Client: The target is an ATP-cone domain-containing protein from Clostridium: MEIIKKSGKLEAFDESKLKTSIANSARDTKGVHLTESDLNSIVKDIKNIVKNIRKDNEKTSSYELIGIINDVLKKNKFHEVLKEYIAFNDKK

The starting minibinder is: MSELERIRENIRNFFVLDILSEGIPDIEELVEEVKKKAKKHGLDEELKERIIKTIKELFEEGKDSYEDFV

A model of the two together, with the target as the first chain:
Amino acid sequence: MEIIKKSGKLEAFDESKLKTSIANSARDTKGVHLTESDLNSIVKDIKNIVKNIRKDNEKTSSYELIGIINDVLKKNKFHEVLKEYIAFNDKK
Amino acid sequence: MSELERIRENIRNFFVLDILSEGIPDIEELVEEVKKKAKKHGLDEELKERIIKTIKELFEEGKDSYEDFV
Repeated sequence: MEIIKKSGKLEAFDESKLKTSIANSARDTKGVHLTESDLNSIVKDIKNIVKNIRKDNEKTSSYELIGIINDVLKKNKFHEVLKEYIAFNDKK
Repeated sequence: MSELERIRENIRNFFVLDILSEGIPDIEELVEEVKKKAKKHGLDEELKERIIKTIKELFEEGKDSYEDFV
């Protein structure tokens, strides 16, 4: 599965990179601790939603991905983690 | 609101914010940039039209409204 970056460049979807990015955002958010189980559940939900939207297509948009991450983090009450994730990725 | 609708609204919002940040002053040029980027990202026609409608509404409300979108 590939990600269409904002620039239009293709990048391979890296599950470990996504987990690390979310974990870093949680570490930068005081009072938030995500277990490995929490991270695995979050990434699993994201991947399932991507597949549901894109079905047989092996590509997703960075705009789709951030929209999905937004919803998954809000549902799990990680609002402060979400704010940190958006701020970091928006500047890139 | 369903999960998919919440997600589609999120996608529209992030797309709109990003494209407005490019500072394109001409509405026709802005709409063309939306079309080009939406096609490159494989966004479906309904979502593309939703984005275009939002862009036109913000542009017609005046440039003062751009800063208040967020």

Consultant: Every structure and effect on binding here is computed by a predictive model rather than measured.

Client: What does H41Q do to the binder?

Consultant: It is predicted to impair binding severely. H41, in helix 2, lies against the target's I4, K6, S61 and Y63 and hydrogen-bonds to S61 and the K5 backbone. With glutamine, the binder has no reliable placement. A flexible amide probably cannot replace a flat ring that both packs and bonds, so the starting sequence remains the working design.

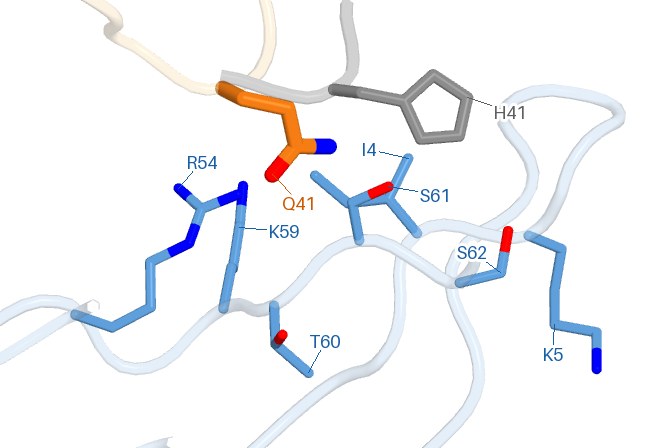
H41Q near the target's I4, K5 and S61, with the old side chain gray, the new one orange and target residues blue. These views use one predicted model apiece and draw its polar contacts as dashes; the text counts only contacts that most of the models share.

Client: How about D18H with L43N?

Consultant: The modelled interface deteriorates sharply. D18, in helix 1, forms a salt bridge with the target's K6 and a hydrogen bond to its Y63, while the loop residue L43 rests on the target's E64. The variant gives up a negative charge and a hydrophobic side chain, and its docking becomes uncertain. Either loss could be responsible.

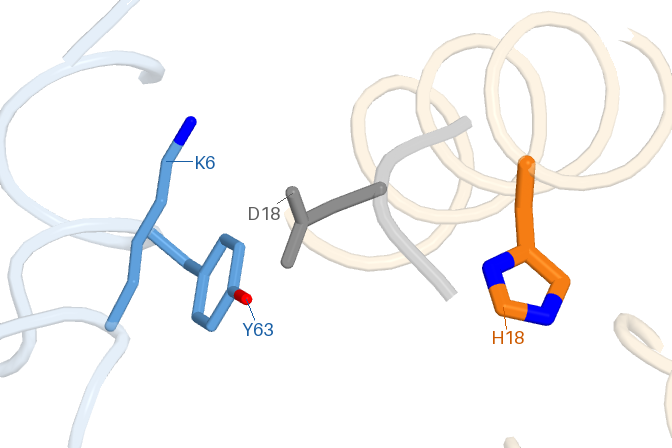
D18H beside the target's K6 and Y63.

Client: And F14L with D18S?

Consultant: This pair is expected to reduce affinity greatly. F14, in helix 1, covers the target's I66, G67, N70 and I86. Leucine offers less surface, and serine cannot form the salt bridge of D18. No dependable complex emerges, and the two effects cannot be separated.

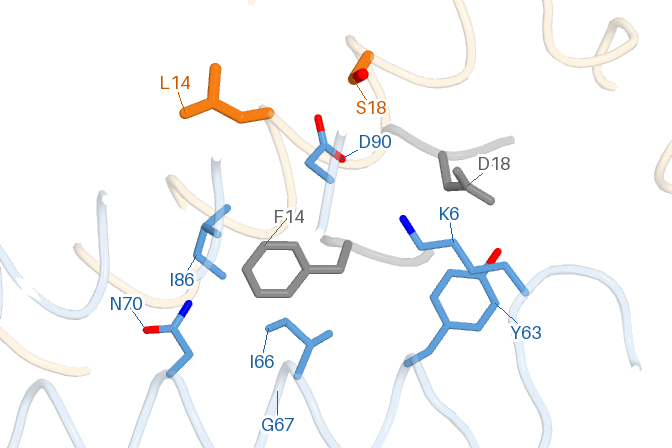
F14L and D18S with the target's K6, Y63, I66, G67, N70 and I86.

Client: What happens with L4Y?

Consultant: Predicted binding is essentially unchanged. Near the start of helix 1, tyrosine leans on the target's I53 just as leucine does. There seems to be room for a ring but no reward for it, and the working design keeps L4.

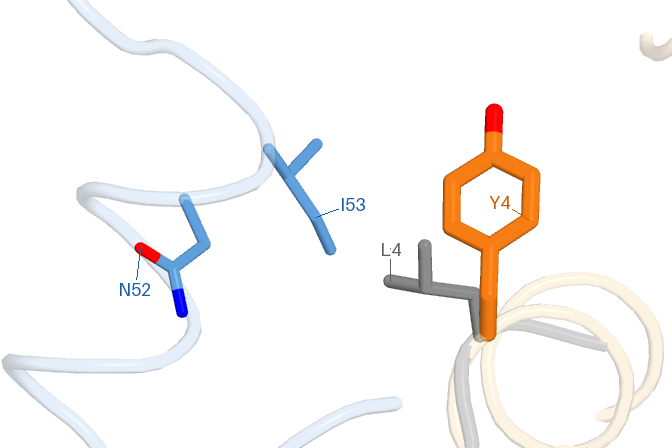
L4Y next to the target's N52 and I53.

Client: What about R6Y plus F14Q?

Consultant: Together they are predicted to impair binding badly. In helix 1, R6 forms a salt bridge with the target's D71. Y6 instead touches the target's N70, D71 and K74, hydrogen-bonding to N70. Q14 leaves the patch that F14 covers for the target's Y63, and the binder's N10 loses its hydrogen bond to the target's G67 backbone. The new contacts apparently cannot repay those losses, though neither change is isolated.

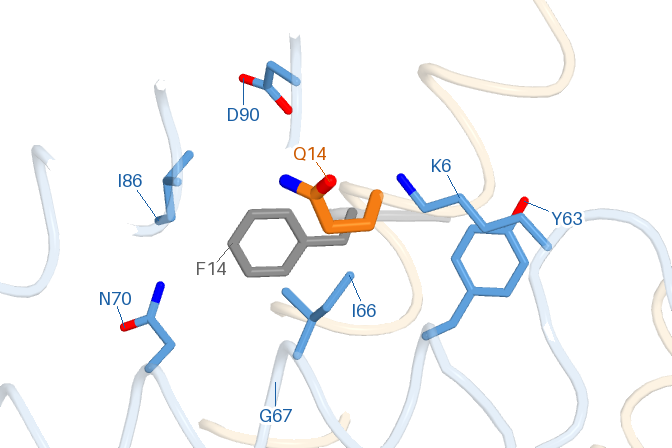
F14Q among the target's Y63, I66, G67, N70 and I86.

Client: How do N10I and I11T fare together?

Consultant: Expected affinity falls steeply. Midway along helix 1, N10 sits against the target's G67 and N70, and I11 against its Y63 and E64. Isoleucine's side chain cannot hydrogen-bond as asparagine's does, and threonine shrinks the neighbouring hydrophobic contact. Either might explain why the binder finds no settled position.

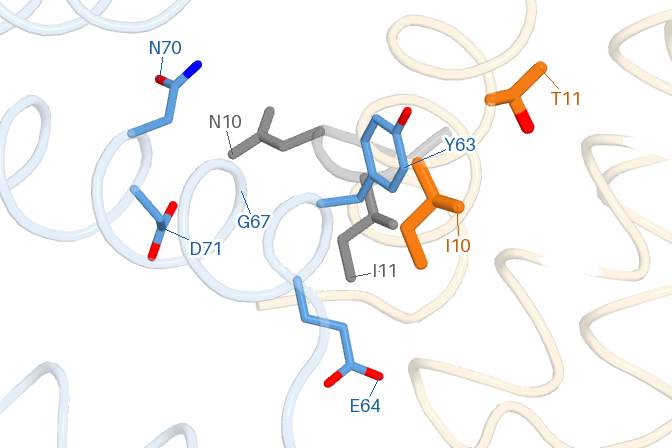
N10I and I11T facing the target's Y63, E64, G67 and N70.

Client: And L4Q with N10W?

Consultant: The modelled interface becomes far worse. Glutamine puts a polar group where L4 meets the target's I53, and tryptophan brings a bulky ring where N10 approaches the target's G67 backbone. Crowding is plausible, but without a trustworthy arrangement of the chains I cannot assign the blame.

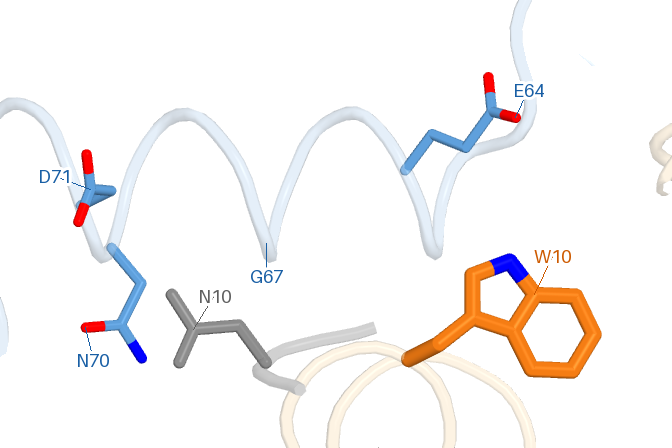
N10W near the target's G67, N70 and D71.

Client: What does E3F do?

Consultant: A large drop in affinity is predicted. E3, early in helix 1, touches the target's I49 and forms a salt bridge with its K75, although the like-charged D71 is close. Phenylalanine would relieve that repulsion, yet the docking turns unreliable. The salt bridge may matter more, or the ring may fit poorly.

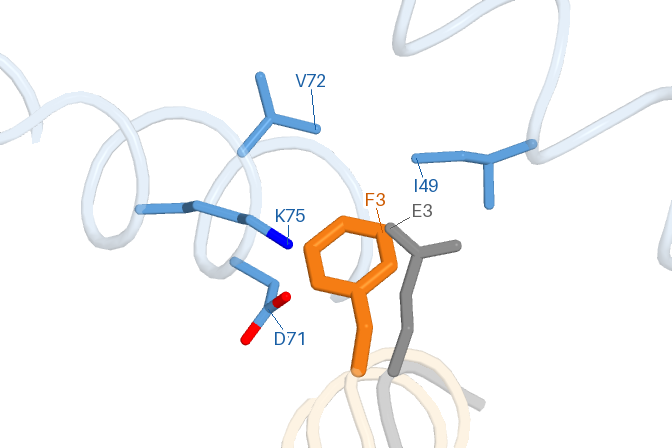
E3F with the target's I49, D71, V72 and K75.

Client: How about L4R and K37M?

Consultant: They are predicted to impair binding heavily, leaving no convincing complex. Arginine places a charge by the target's hydrophobic I53. In helix 2, K37 lies along the target's Y63 and hydrogen-bonds to it, and methionine keeps a long chain but lacks the amine. Both changes could contribute.

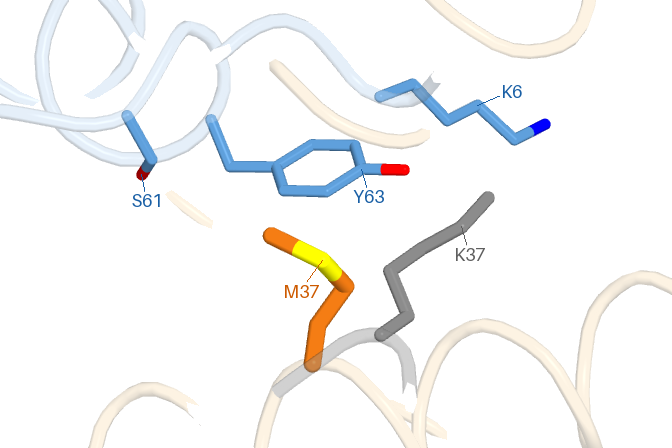
K37M near the target's K6, S61 and Y63.

Client: What about N10G alone?

Consultant: The modelled interface deteriorates drastically, and the binder's position becomes doubtful. Glycine removes the side chain that meets the target's G67 and N70, and it also tends to destabilize helices. N10 evidently matters, perhaps for both reasons.

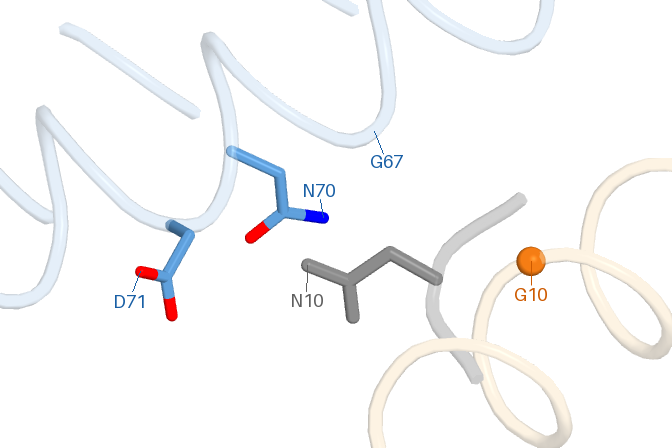
N10G opposite the target's G67, N70 and D71.

Client: And G42L?

Consultant: This change is predicted to improve binding. G42, in the loop after helix 2, only grazes the target's R54. Leucine reaches the target's I4 and K59, while its backbone hydrogen-bonds to R54. The binder's I7 and K40 lose their packing with the target's I49 and G8, respectively, but covering new strand surface seems to outweigh that. G42L enters the working design.

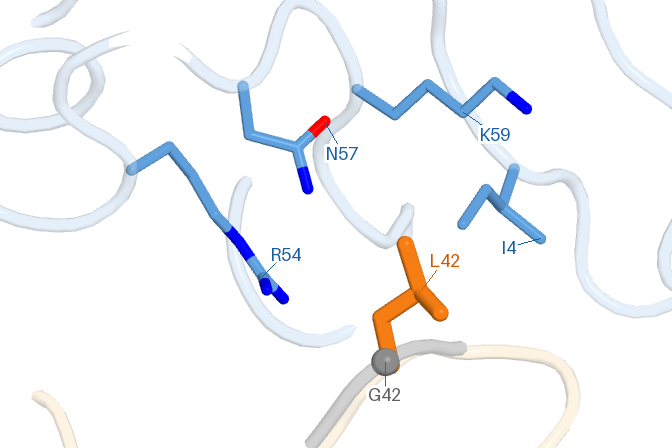
G42L among the target's I4, R54, N57 and K59.

Client: What does K40M do on that background?

Consultant: It is expected to reduce affinity sharply, with no well-defined binding position. K40, in helix 2, now only brushes the target's I4 and S7, so its contacts do not explain such a loss.

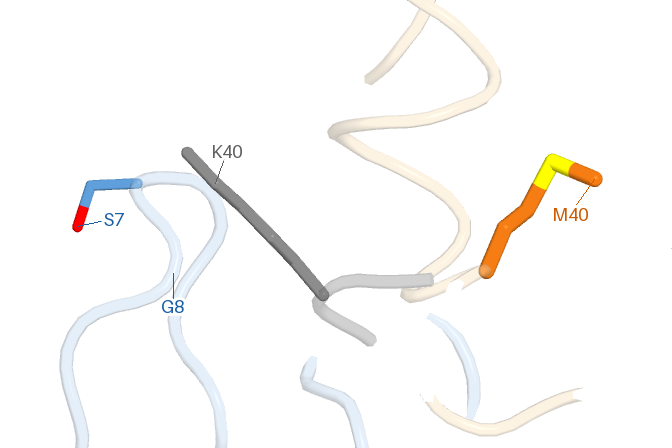
K40M beside the target's S7 and G8.

Client: How about L42S with L43F?

Consultant: Predicted binding suffers greatly, and the docking is uncertain. Serine is probably too small and polar to cover the target's I4 and K59 as L42 does. Phenylalanine also adds bulk where L43 now lightly touches the target's R54 and S61, so the cause may be shared.

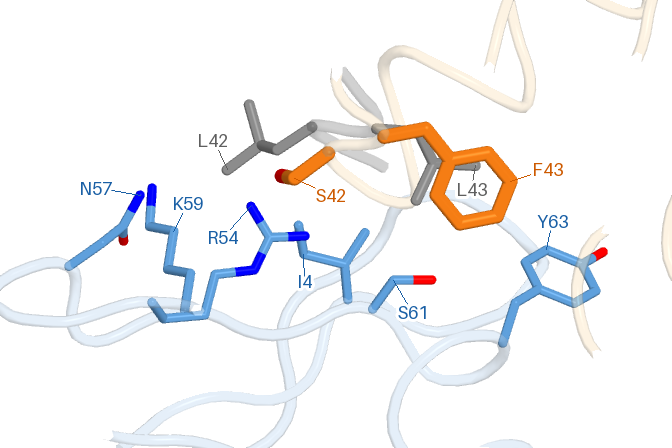
L42S and L43F near the target's I4, R54, K59 and S61.

Client: And H41Q, now that L42 is present?

Consultant: Again the modelled interface deteriorates severely. H41 still has its packing and its hydrogen bonds to the target's K5 and S61, and with glutamine no credible complex forms. The neighbouring leucine apparently cannot compensate.

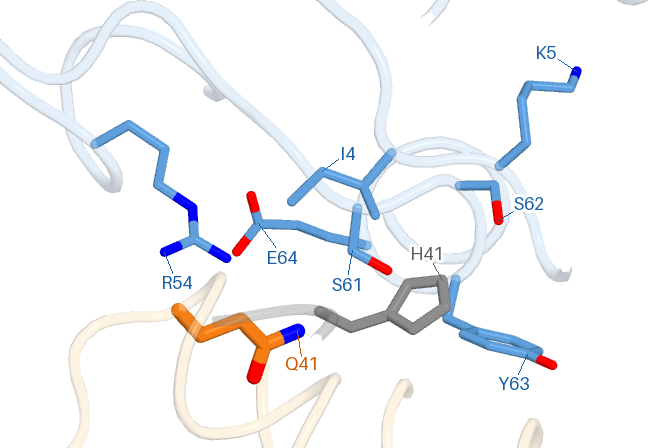
H41Q with the target's I4, K5, S61 and Y63.

Client: What happens with L43Q?

Consultant: It is expected to reduce affinity, though less drastically. Glutamine presses more closely on the target's R54 than leucine does, and the binder's I7 and K40 regain their earlier contacts. However, L42 loses both its packing on the target's I4 and its bond to R54, and the binder's L4 leaves the target's I53. L43 may help by positioning the loop, so it stays.

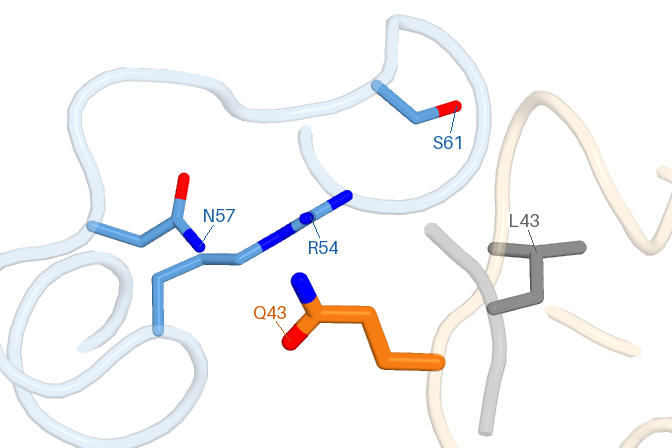
L43Q near the target's R54, N57 and S61.

Client: And K37F?

Consultant: Binding is predicted to be much weaker. Phenylalanine might in principle stack on the target's Y63, but it cannot supply lysine's hydrogen bond, and the binder is left without a clear placement. A slender chain with a polar tip seems to suit this spot better.

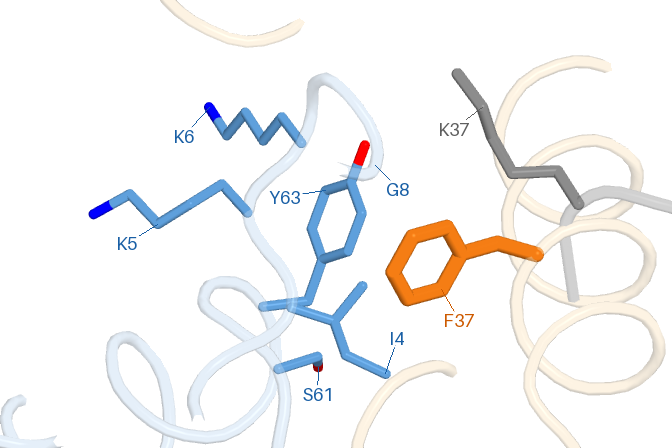
K37F with the target's K6, S61 and Y63.

Client: What about K36R together with K40M?

Consultant: The modelled interface improves, and both changes join the working design. M40 settles against the target's G8, where lysine has only fleeting contacts nearby. Position 36, also in helix 2, makes no lasting target contact as either residue, and the binder's D18 comes near the target's like-charged D90. Since K40M alone is strongly unfavorable, its effect appears to depend on R36. The contacts do not show why, and no variant has K36R alone.

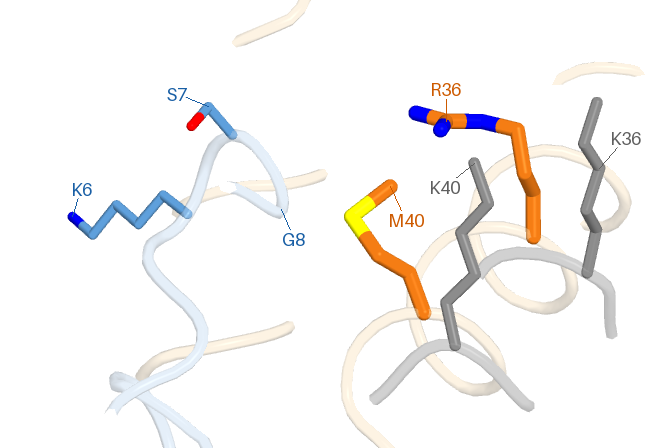
K36R and K40M, with the target's K6, S7 and G8.

Client: How do I11Y and H41W fare?

Consultant: They are predicted to impair binding greatly. W41 keeps histidine's packing partners and the hydrogen bond to the target's K5 backbone, but loses the one to S61. Y11 bonds to S61 instead, while still touching the target's Y63 and E64. The binder's K37 loses its hold on Y63, and L42 its bond to R54. The larger rings may be displacing their neighbours, though neither can be singled out.

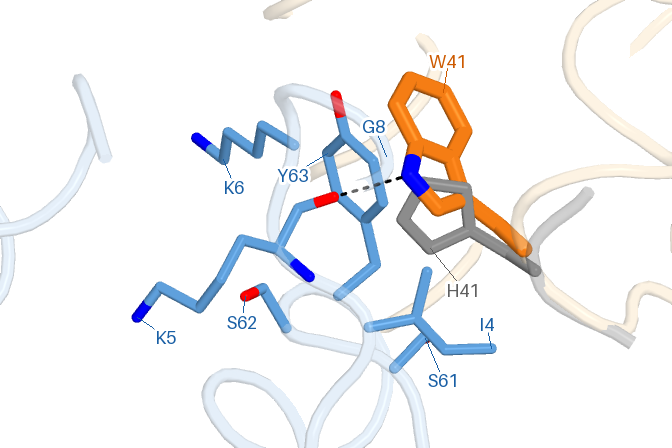
H41W among the target's I4, K5, K6, S61 and Y63.

Client: Which design comes out best overall?

Consultant: The one carrying K36R, K40M and G42L, which is predicted to bind far better than the start: MSELERIRENIRNFFVLDILSEGIPDIEELVEEVKRKAKMHLLDEELKERIIKTIKELFEEGKDSYEDFV

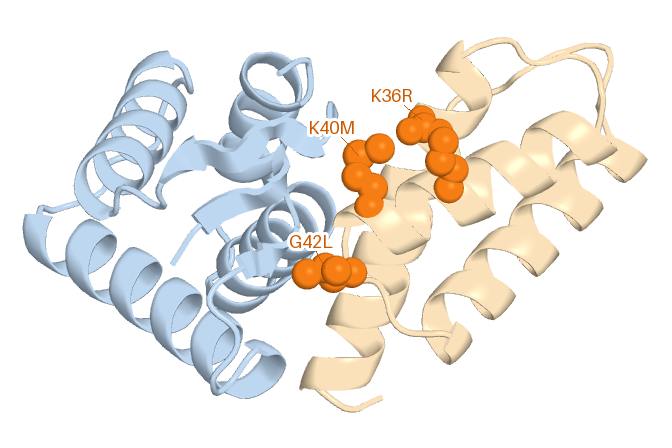
The final complex, with the target pale blue, the binder pale orange and the side chains that differ from the start as orange spheres.

Client: So what does this target want from a binder?

Consultant: Along helix 1, the predictions favor an acid at position 3 for the target's K75 and asparagine at 10 for its G67 backbone. Position 4 accepts leucine or tyrosine against the target's I53. The binder's R6 and D18 supply salt bridges and its I11 and F14 hydrophobic packing, although the evidence for these comes only from paired changes.

Around helix 2 and the loop, they favor lysine at 37 for the target's Y63, histidine at 41 for its K5 and S61, and leucine at 42 for its I4 and K59, with leucine kept at 43. Methionine at 40 is favored only alongside R36. They argue against swapping the charged or hydrogen-bonding side chains at 3 and 37 for phenylalanine, stripping position 10 to glycine, or putting glutamine at 41 or 43.